Student: What surface does this 77-residue minibinder cover on its target, a DUF3783 domain-containing protein from Eubacteriales?

The target sequence is: MKPTILLFNFTDKTRYNSVIKAILPLKIKIKKVDREDYLQPIGYLAGKKDIDPAVEKYEGPELADEMLLISDLTDMKLNQLLLSLKKSSVRIKLKAVLTQNNEKWNPIQLYEELIKEHEALNK

The starting binder is: NLPTPEEAIERGKTESPENYLVAVERMIELAKKRGKDDLAEYLESLLKTISEADFEDPAFAEDVDKILRKVLAEIES

Predicted starting complex, target first:
Amino acid sequence: MKPTILLFNFTDKTRYNSVIKAILPLKIKIKKVDREDYLQPIGYLAGKKDIDPAVEKYEGPELADEMLLISDLTDMKLNQLLLSLKKSSVRIKLKAVLTQNNEKWNPIQLYEELIKEHEALNK
Amino acid sequence: NLPTPEEAIERGKTESPENYLVAVERMIELAKKRGKDDLAEYLESLLKTISEADFEDPAFAEDVDKILRKVLAEIES
Repeated sequence: MKPTILLFNFTDKTRYNSVIKAILPLKIKIKKVDREDYLQPIGYLAGKKDIDPAVEKYEGPELADEMLLISDLTDMKLNQLLLSLKKSSVRIKLKAVLTQNNEKWNPIQLYEELIKEHEALNK
Repeated sequence: NLPTPEEAIERGKTESPENYLVAVERMIELAKKRGKDDLAEYLESLLKTISEADFEDPAFAEDVDKILRKVLAEIES
């Protein structure tokens, strides 16, 4: 399994360029996930071979926020990533790490969970 | 006939940033020839990433130049 950063809702090229500039020096694979793939398990999108793809294409609306998924980064690389994003003033509200608990969720389910967590923190 | 990785990177800098895509393609071939399969895999991902970017940002093109020269040195080491 290779370290990978997955990007959701980054069709705006200005935002996309800003994010990949922050990640590029770290030499980590980047995958921009197209909206039609938002029903795929996020473990499958990250390259896990033991997770089967979904057949159905997503036809719903784009996410309301940018979302970033971190797969298989060491603690050192994770810290470097977060520092680089901060130094580049690239603020992405919704960030998650791929785990055994969430790897079969799709991006829509991940988004809903992250929004729920964000709202709980602001209570 | 085909440019070396070094020639393609230089053309990316001096002629047109789209030449960086050519450079990555040539570097993938070189990495595979040298048995550097992890670097080849990274470069295949990088090719897709930068092909989706906007090269009209000069700072972005400069950052691409830097990473390609770094990776090329790793392929050749």

Tutor: It covers a helix, the strand beside it and nearby loops. The target's Tyr16, Ile20, Leu24 and Ile30 form a largely nonpolar patch, ringed by Lys2, Lys13, Lys21, Lys27, Lys29 and Lys32. The binder meets it with helices 3 and 4 and the loop between them. All the structures and effects on binding here are computed, not measured.

Student: With the starting binder as our working design, is the swap Glu41Trp harmful or helpful to the complex?

Tutor: Very harmful, by prediction. Glu41, on binder helix 3, forms a salt bridge with the target's Lys29. Tryptophan rests against that lysine and target Lys2 but has no charge to offer, which suggests that charge pairing matters more here than bulk. Glutamate stays.

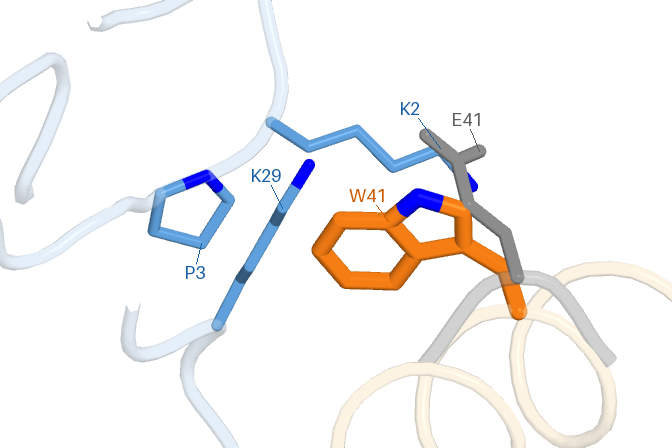
Glu41Trp beside target Lys2, Pro3 and Lys29, with the old side chain gray, the new one orange and target residues blue. Each close-up shows one of several predicted models, with close polar atoms joined by dashes; some don't hold up in repeat predictions, and the text doesn't count them.

Student: Does Ala53Thr/Ala59Asp raise, lower or preserve binding?

Tutor: It lowers predicted binding sharply, so neither swap is kept. In the binder's loop, Ala53 touches target Tyr16, and threonine reaches Ile20 too. Position 59, on helix 4, only grazes target Lys21 either way. Binder Glu41 gains a salt bridge to Lys2, but binder Thr49 loses its hydrogen bonds to the target and its packing against Ile30. The branched threonine may nudge helix 3 out of place, though the swaps cannot be judged separately.

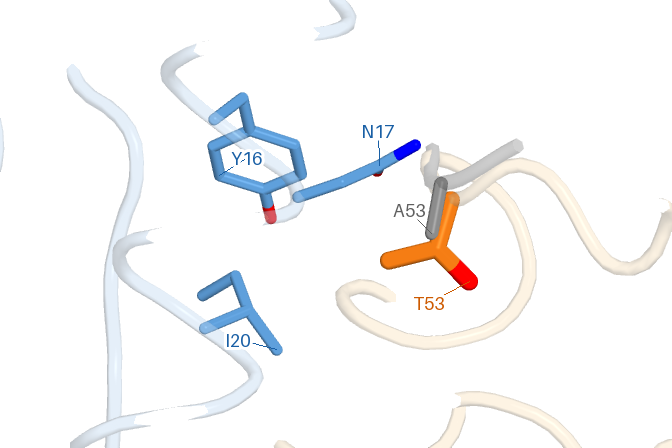
Ala53Thr with target Tyr16, Asn17 and Ile20.

Student: Would you estimate that Thr49Met/Glu52Asp improves, impairs or maintains binding?

Tutor: It is expected to impair it greatly. Both positions are on helix 3. Thr49 lies against target Ile20 and Ile30 and hydrogen-bonds to the Ile30 backbone. Methionine extends to Leu24 but gives up that bond. Asp52 forms a salt bridge with target Lys32 while losing glutamate's hydrogen bond to Tyr16, and binder Asp54 leaves target Lys13. The lost hydrogen bonds may outweigh the gains, and the pair is dropped.

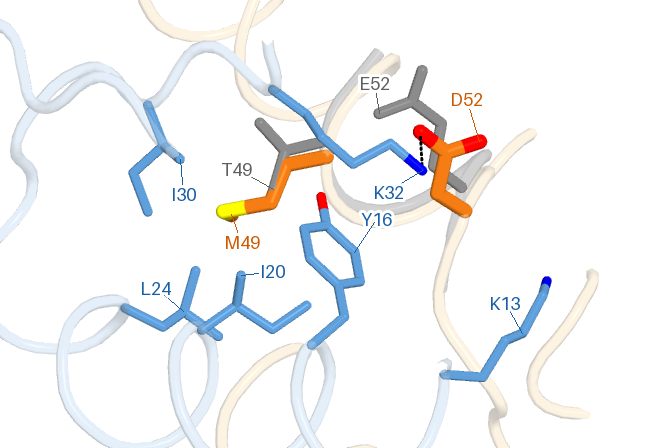
Thr49Met/Glu52Asp among target Lys13, Tyr16, Ile20, Leu24, Ile30 and Lys32.

Student: Should I expect Asp54Ile to leave binding intact, or change it?

Tutor: Expect a large change for the worse. Isoleucine keeps this loop position against target Lys13, but the backbone hydrogen bond to Asn17 disappears. Binder Thr49 also loses its hold on Tyr16 and Ile30, although binder Leu46 now meets target Leu24. Aspartate often supports tight turns, so replacing it may reshape the loop. Asp54 remains.

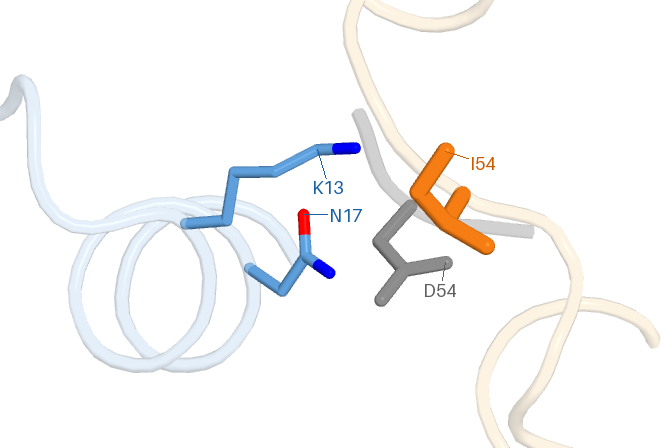
Asp54Ile near target Lys13 and Asn17.

Student: Weaker or stronger: the binder with Asp38Ala?

Tutor: Weaker, as modelled. Asp38, on helix 3, pairs with the target's Lys2, whereas alanine makes no lasting contact. Binder Asp54 also slips off target Lys13. The salt bridge seems useful even at the edge of the site, so we keep aspartate.

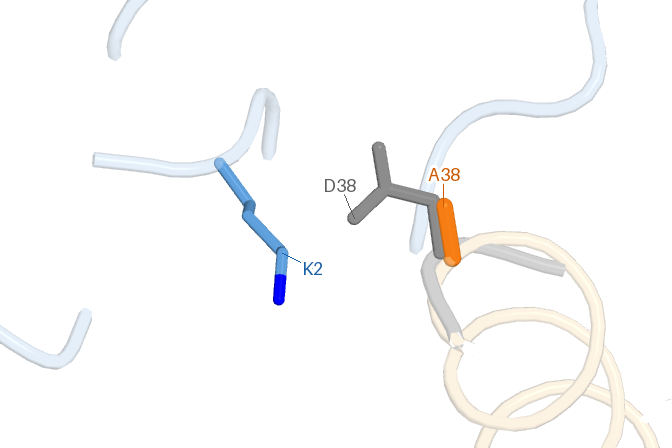
Asp38Ala and target Lys2.

Student: How does Thr49Met/Ala59Asp compare with the working design?

Tutor: It is predicted to fall far short and is set aside. This mutant cannot be placed reliably on the target, so there are no new contacts to compare with Thr49's hydrogen bonds or Ala59's faint touch on target Lys21. Each swap has now appeared in two unfavorable pairs, but never alone.

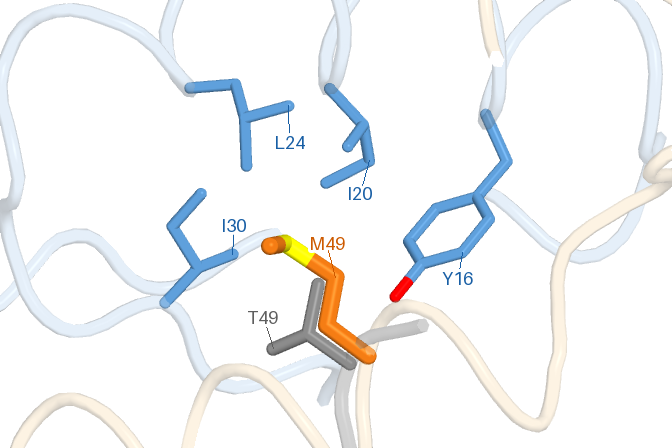
Thr49Met with target Tyr16, Ile20, Leu24 and Ile30.

Student: Does Val64Asp help or harm the complex?

Tutor: The prediction is severe harm. Val64, on helix 4, only brushes target Leu24, and the mutant has no trustworthy bound arrangement. A charge in nonpolar surroundings is costly, and aspartate is a poor helix former, so the binder's own fold may suffer. Valine stays.

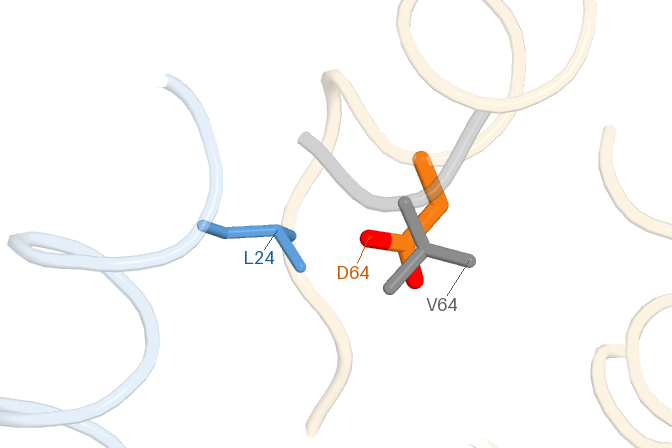
Val64Asp laid onto the working design's pose, near target Leu24.

Student: Is binding raised, lowered or preserved by Phe55Leu?

Tutor: Raised, according to the prediction. Neither residue at this loop position keeps in contact with the target, so direct contacts do not explain it. Perhaps leucine lets the loop settle more comfortably. The working design now carries Leu55, and its modelled contacts differ a little from those of the start.

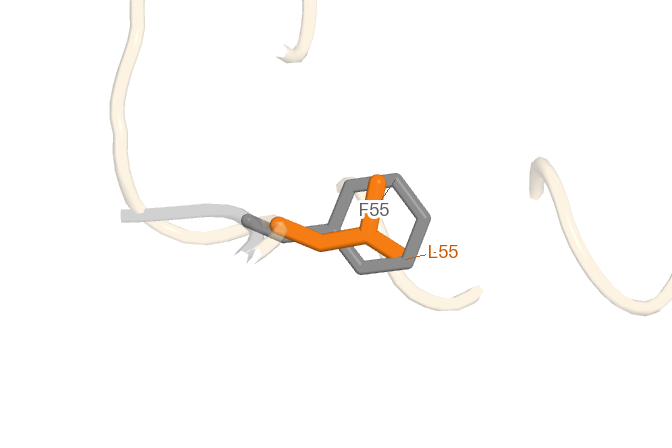
Phe55Leu in the binder, with no target residue close enough to be drawn.

Student: On that background, is Glu52Ser likely to improve, impair or maintain binding?

Tutor: It likely impairs it, going by the model. Serine still touches target Tyr16, but glutamate's hydrogen bond to it is gone. The shorter side chain probably cannot span the gap, so Glu52 is retained.

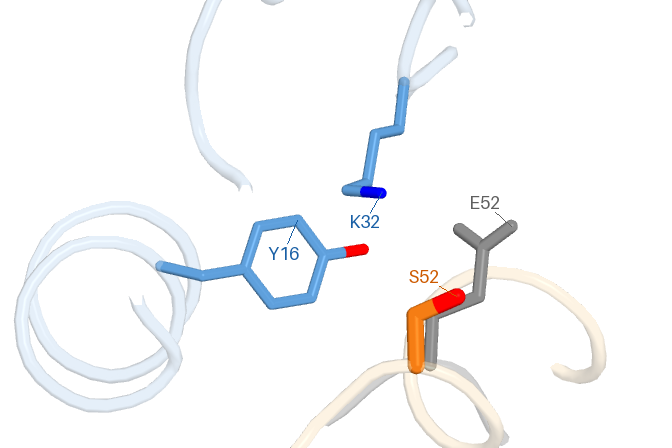
Glu52Ser beside target Tyr16 and Lys32.

Student: Will Ser45Asn change binding or leave it intact?

Tutor: It is predicted to change it for the worse. On helix 3, both residues lie against target Lys29 and hydrogen-bond to the Ile30 backbone. The losses are nearby: binder Glu41 no longer pairs with Lys29, and binder Tyr42 leaves target Ile28. I infer that the larger asparagine disturbs the close fit of helix against strand. Serine stays.

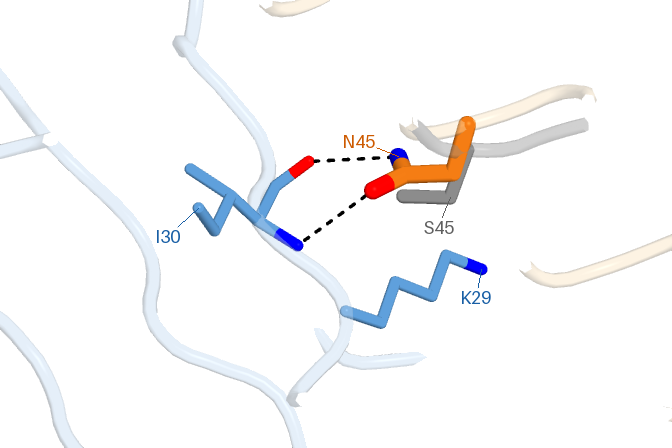
Ser45Asn with target Lys29 and Ile30.

Student: Is the binder with Glu52Lys stronger or weaker?

Tutor: Much weaker in the prediction, so it is not taken forward. Glutamate leans on target Tyr16 and hydrogen-bonds to it, while the lysine mutant finds no dependable placement. Lysine's side chain cannot accept a hydrogen bond, and its charge may be repelled by target Lys32.

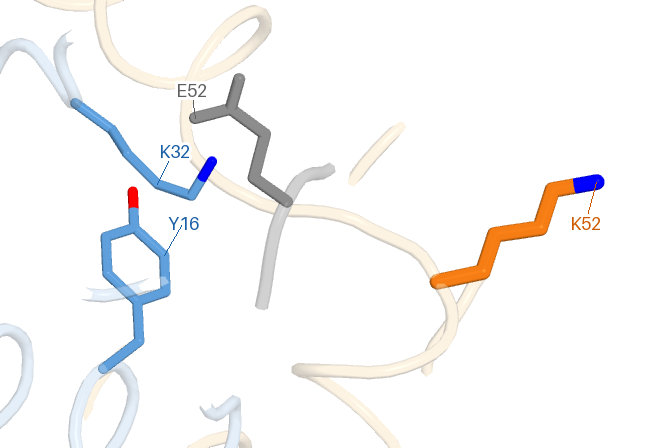
Glu52Lys laid onto the working design's pose, near target Tyr16 and Lys32.

Student: How would you rate Asp57His against the working design?

Tutor: It is computed to underperform by a wide margin. In this background, either loop residue only skims target Asn17, so the contacts leave the result unexplained. Losing a negative charge near so many target lysines is one possible cause. Asp57 is kept.

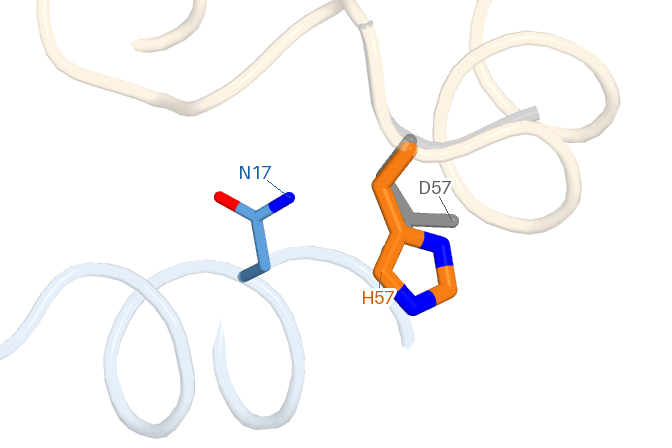
Asp57His near target Asn17.

Student: Would Glu52Ile be helpful or harmful?

Tutor: Strongly harmful, as modelled, and it is left out. No reliable complex emerges to show what replaces glutamate's contacts with target Tyr16. Isoleucine has no polar tip, so nonpolar surface alone appears insufficient beside that ring.

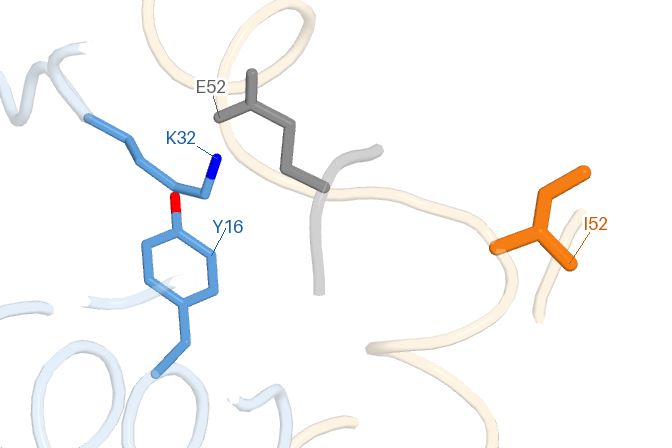
Glu52Ile superimposed on the working design's pose, with target Tyr16 and Lys32.

Student: Tell me whether Glu52Trp raises, lowers or preserves binding.

Tutor: It lowers computed binding greatly. Tryptophan loses the hold on target Tyr16 and finds no stable partner. Binder Ser45 loses its bond to target Ile30, Thr49 its packing against Ile20, and Ala53 its contact with Tyr16, although Asp54 gains a hydrogen bond to Asn17. The large ring seems to displace helix 3, so glutamate stays.

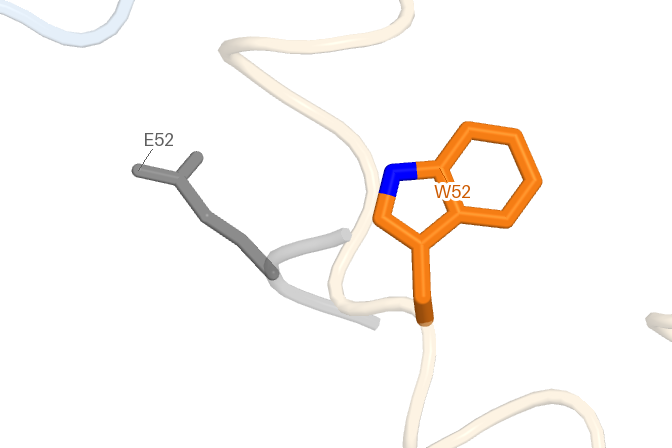
Glu52Trp with the old binder laid onto the new pose, and no target residue near enough to draw.

Student: What is your estimate for Thr49Trp: improved, impaired or maintained?

Tutor: Predicted binding is heavily impaired. Thr49 fits against target Ile20 and Ile30, with hydrogen bonds to Tyr16 and Ile30, whereas the mutant's position on the target is uncertain. There is probably too little room for tryptophan at the center of the interface, and we keep threonine.

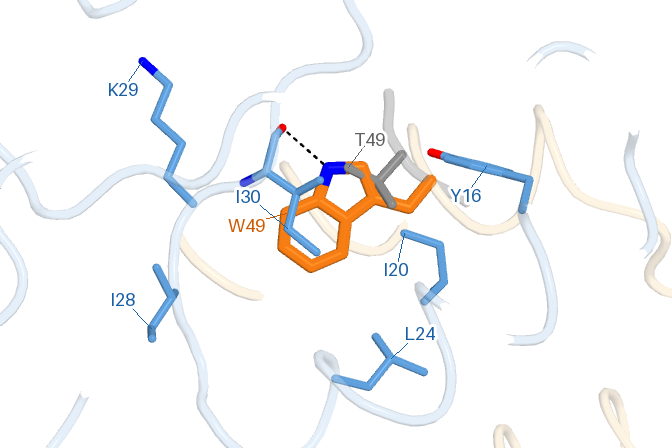
Thr49Trp among target Tyr16, Ile20, Leu24, Ile28, Lys29 and Ile30.

Student: Should Asp54Glu leave binding as it is, or alter it?

Tutor: It is expected to make it far worse. The backbone hydrogen bond to target Asn17 survives, but binder Asp63 loses a salt bridge to target Lys21. That hardly explains so large an effect. Since isoleucine and glutamate both fare poorly, the loop may need aspartate's particular shape, with charge alone being insufficient. The working design is unchanged.

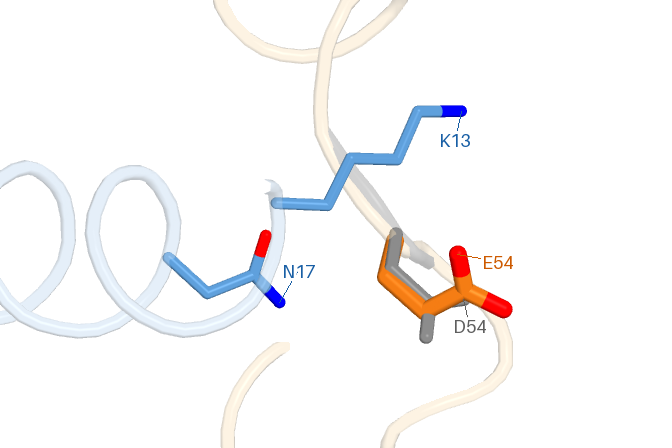
Asp54Glu beside target Lys13 and Asn17.

Student: Weaker or stronger with Glu41Asp/Phe60Leu?

Tutor: Stronger, by prediction. Asp41 preserves the salt bridge to target Lys29. On helix 4, Leu60 covers target Ile20 and Lys21 as phenylalanine does, but no longer touches Asn17. Binder Asp57 now hydrogen-bonds to Asn17 and pairs with Lys21 in place of Asp63, while binder Tyr42 gains contact with Lys29. The smaller leucine may make room for Asp57, but neither swap can take the credit alone. Both join the working design.

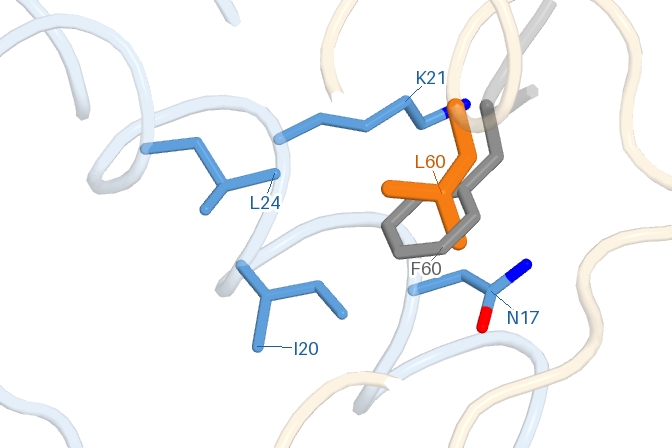
Phe60Leu with target Asn17, Ile20, Lys21 and Leu24.

Student: How does Asp63Ala/Ile67His measure up to that working design?

Tutor: It probably matches it in predicted binding. Both sites are on helix 4, and position 63 scarcely reaches target Lys21 and Leu24 either way. His67 keeps isoleucine's contact with target Lys27 and adds Leu24 and Pro25. Binder Asp54, Ala59 and Leu60 pick up target Lys13, Lys21 and Asn17, respectively, but Tyr42 leaves Lys29 and Ser45 loses its bond to Ile30. Gains and losses may cancel, and the pair is not adopted.

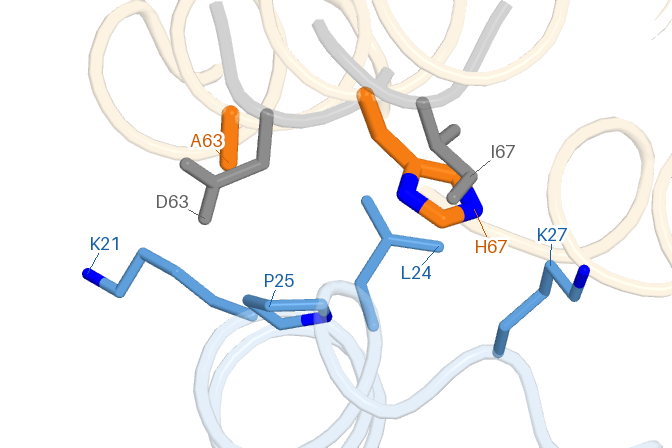
Asp63Ala/Ile67His near target Lys21, Leu24, Pro25 and Lys27.

Student: Which design ranks highest overall?

Tutor: The one with Glu41Asp/Phe55Leu/Phe60Leu. It is predicted to bind far better than the start, and its interface is modelled with confidence.

Its sequence is: NLPTPEEAIERGKTESPENYLVAVERMIELAKKRGKDDLADYLESLLKTISEADLEDPALAEDVDKILRKVLAEIES

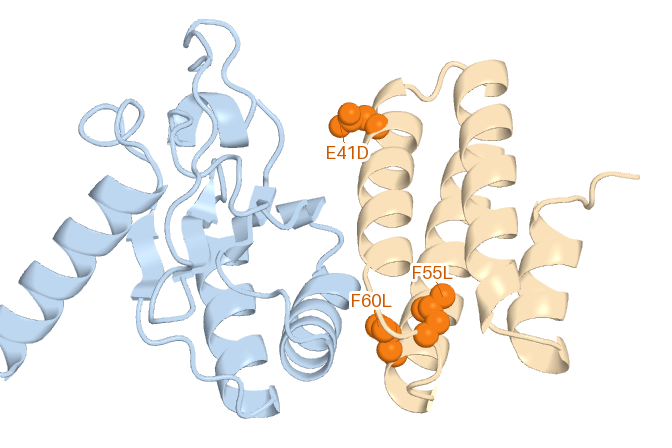
The whole final complex, with the target pale blue, the binder pale orange and the side chains that differ from the start as orange spheres.

Student: So what does this target want from a binder?

Tutor: The predictions favor a closely fitted center surrounded by acidic side chains. On binder helix 3, that means small hydroxyl-bearing residues, Ser45 and Thr49, to meet the backbone of target Ile30, and a glutamate at 52 to reach target Tyr16. Around them, binder Asp38, Asp41, Asp57 and Glu74 pair with target Lys2, Lys29, Lys21 and Lys27, respectively. Binder Tyr42, Ala53, Leu60 and Ile67 supply packing, and the loop does best with aspartate at 54 and leucine at 55.

They disfavor larger side chains at binder positions 45 and 49, a negative charge at 64, removing the acids at 38, 41 or 57, and replacing Glu52 or Asp54. Positions 63 and 67 look more tolerant, at least when changed together. Extra contact surface is generally a poor trade here if it costs a well-placed hydrogen bond or salt bridge.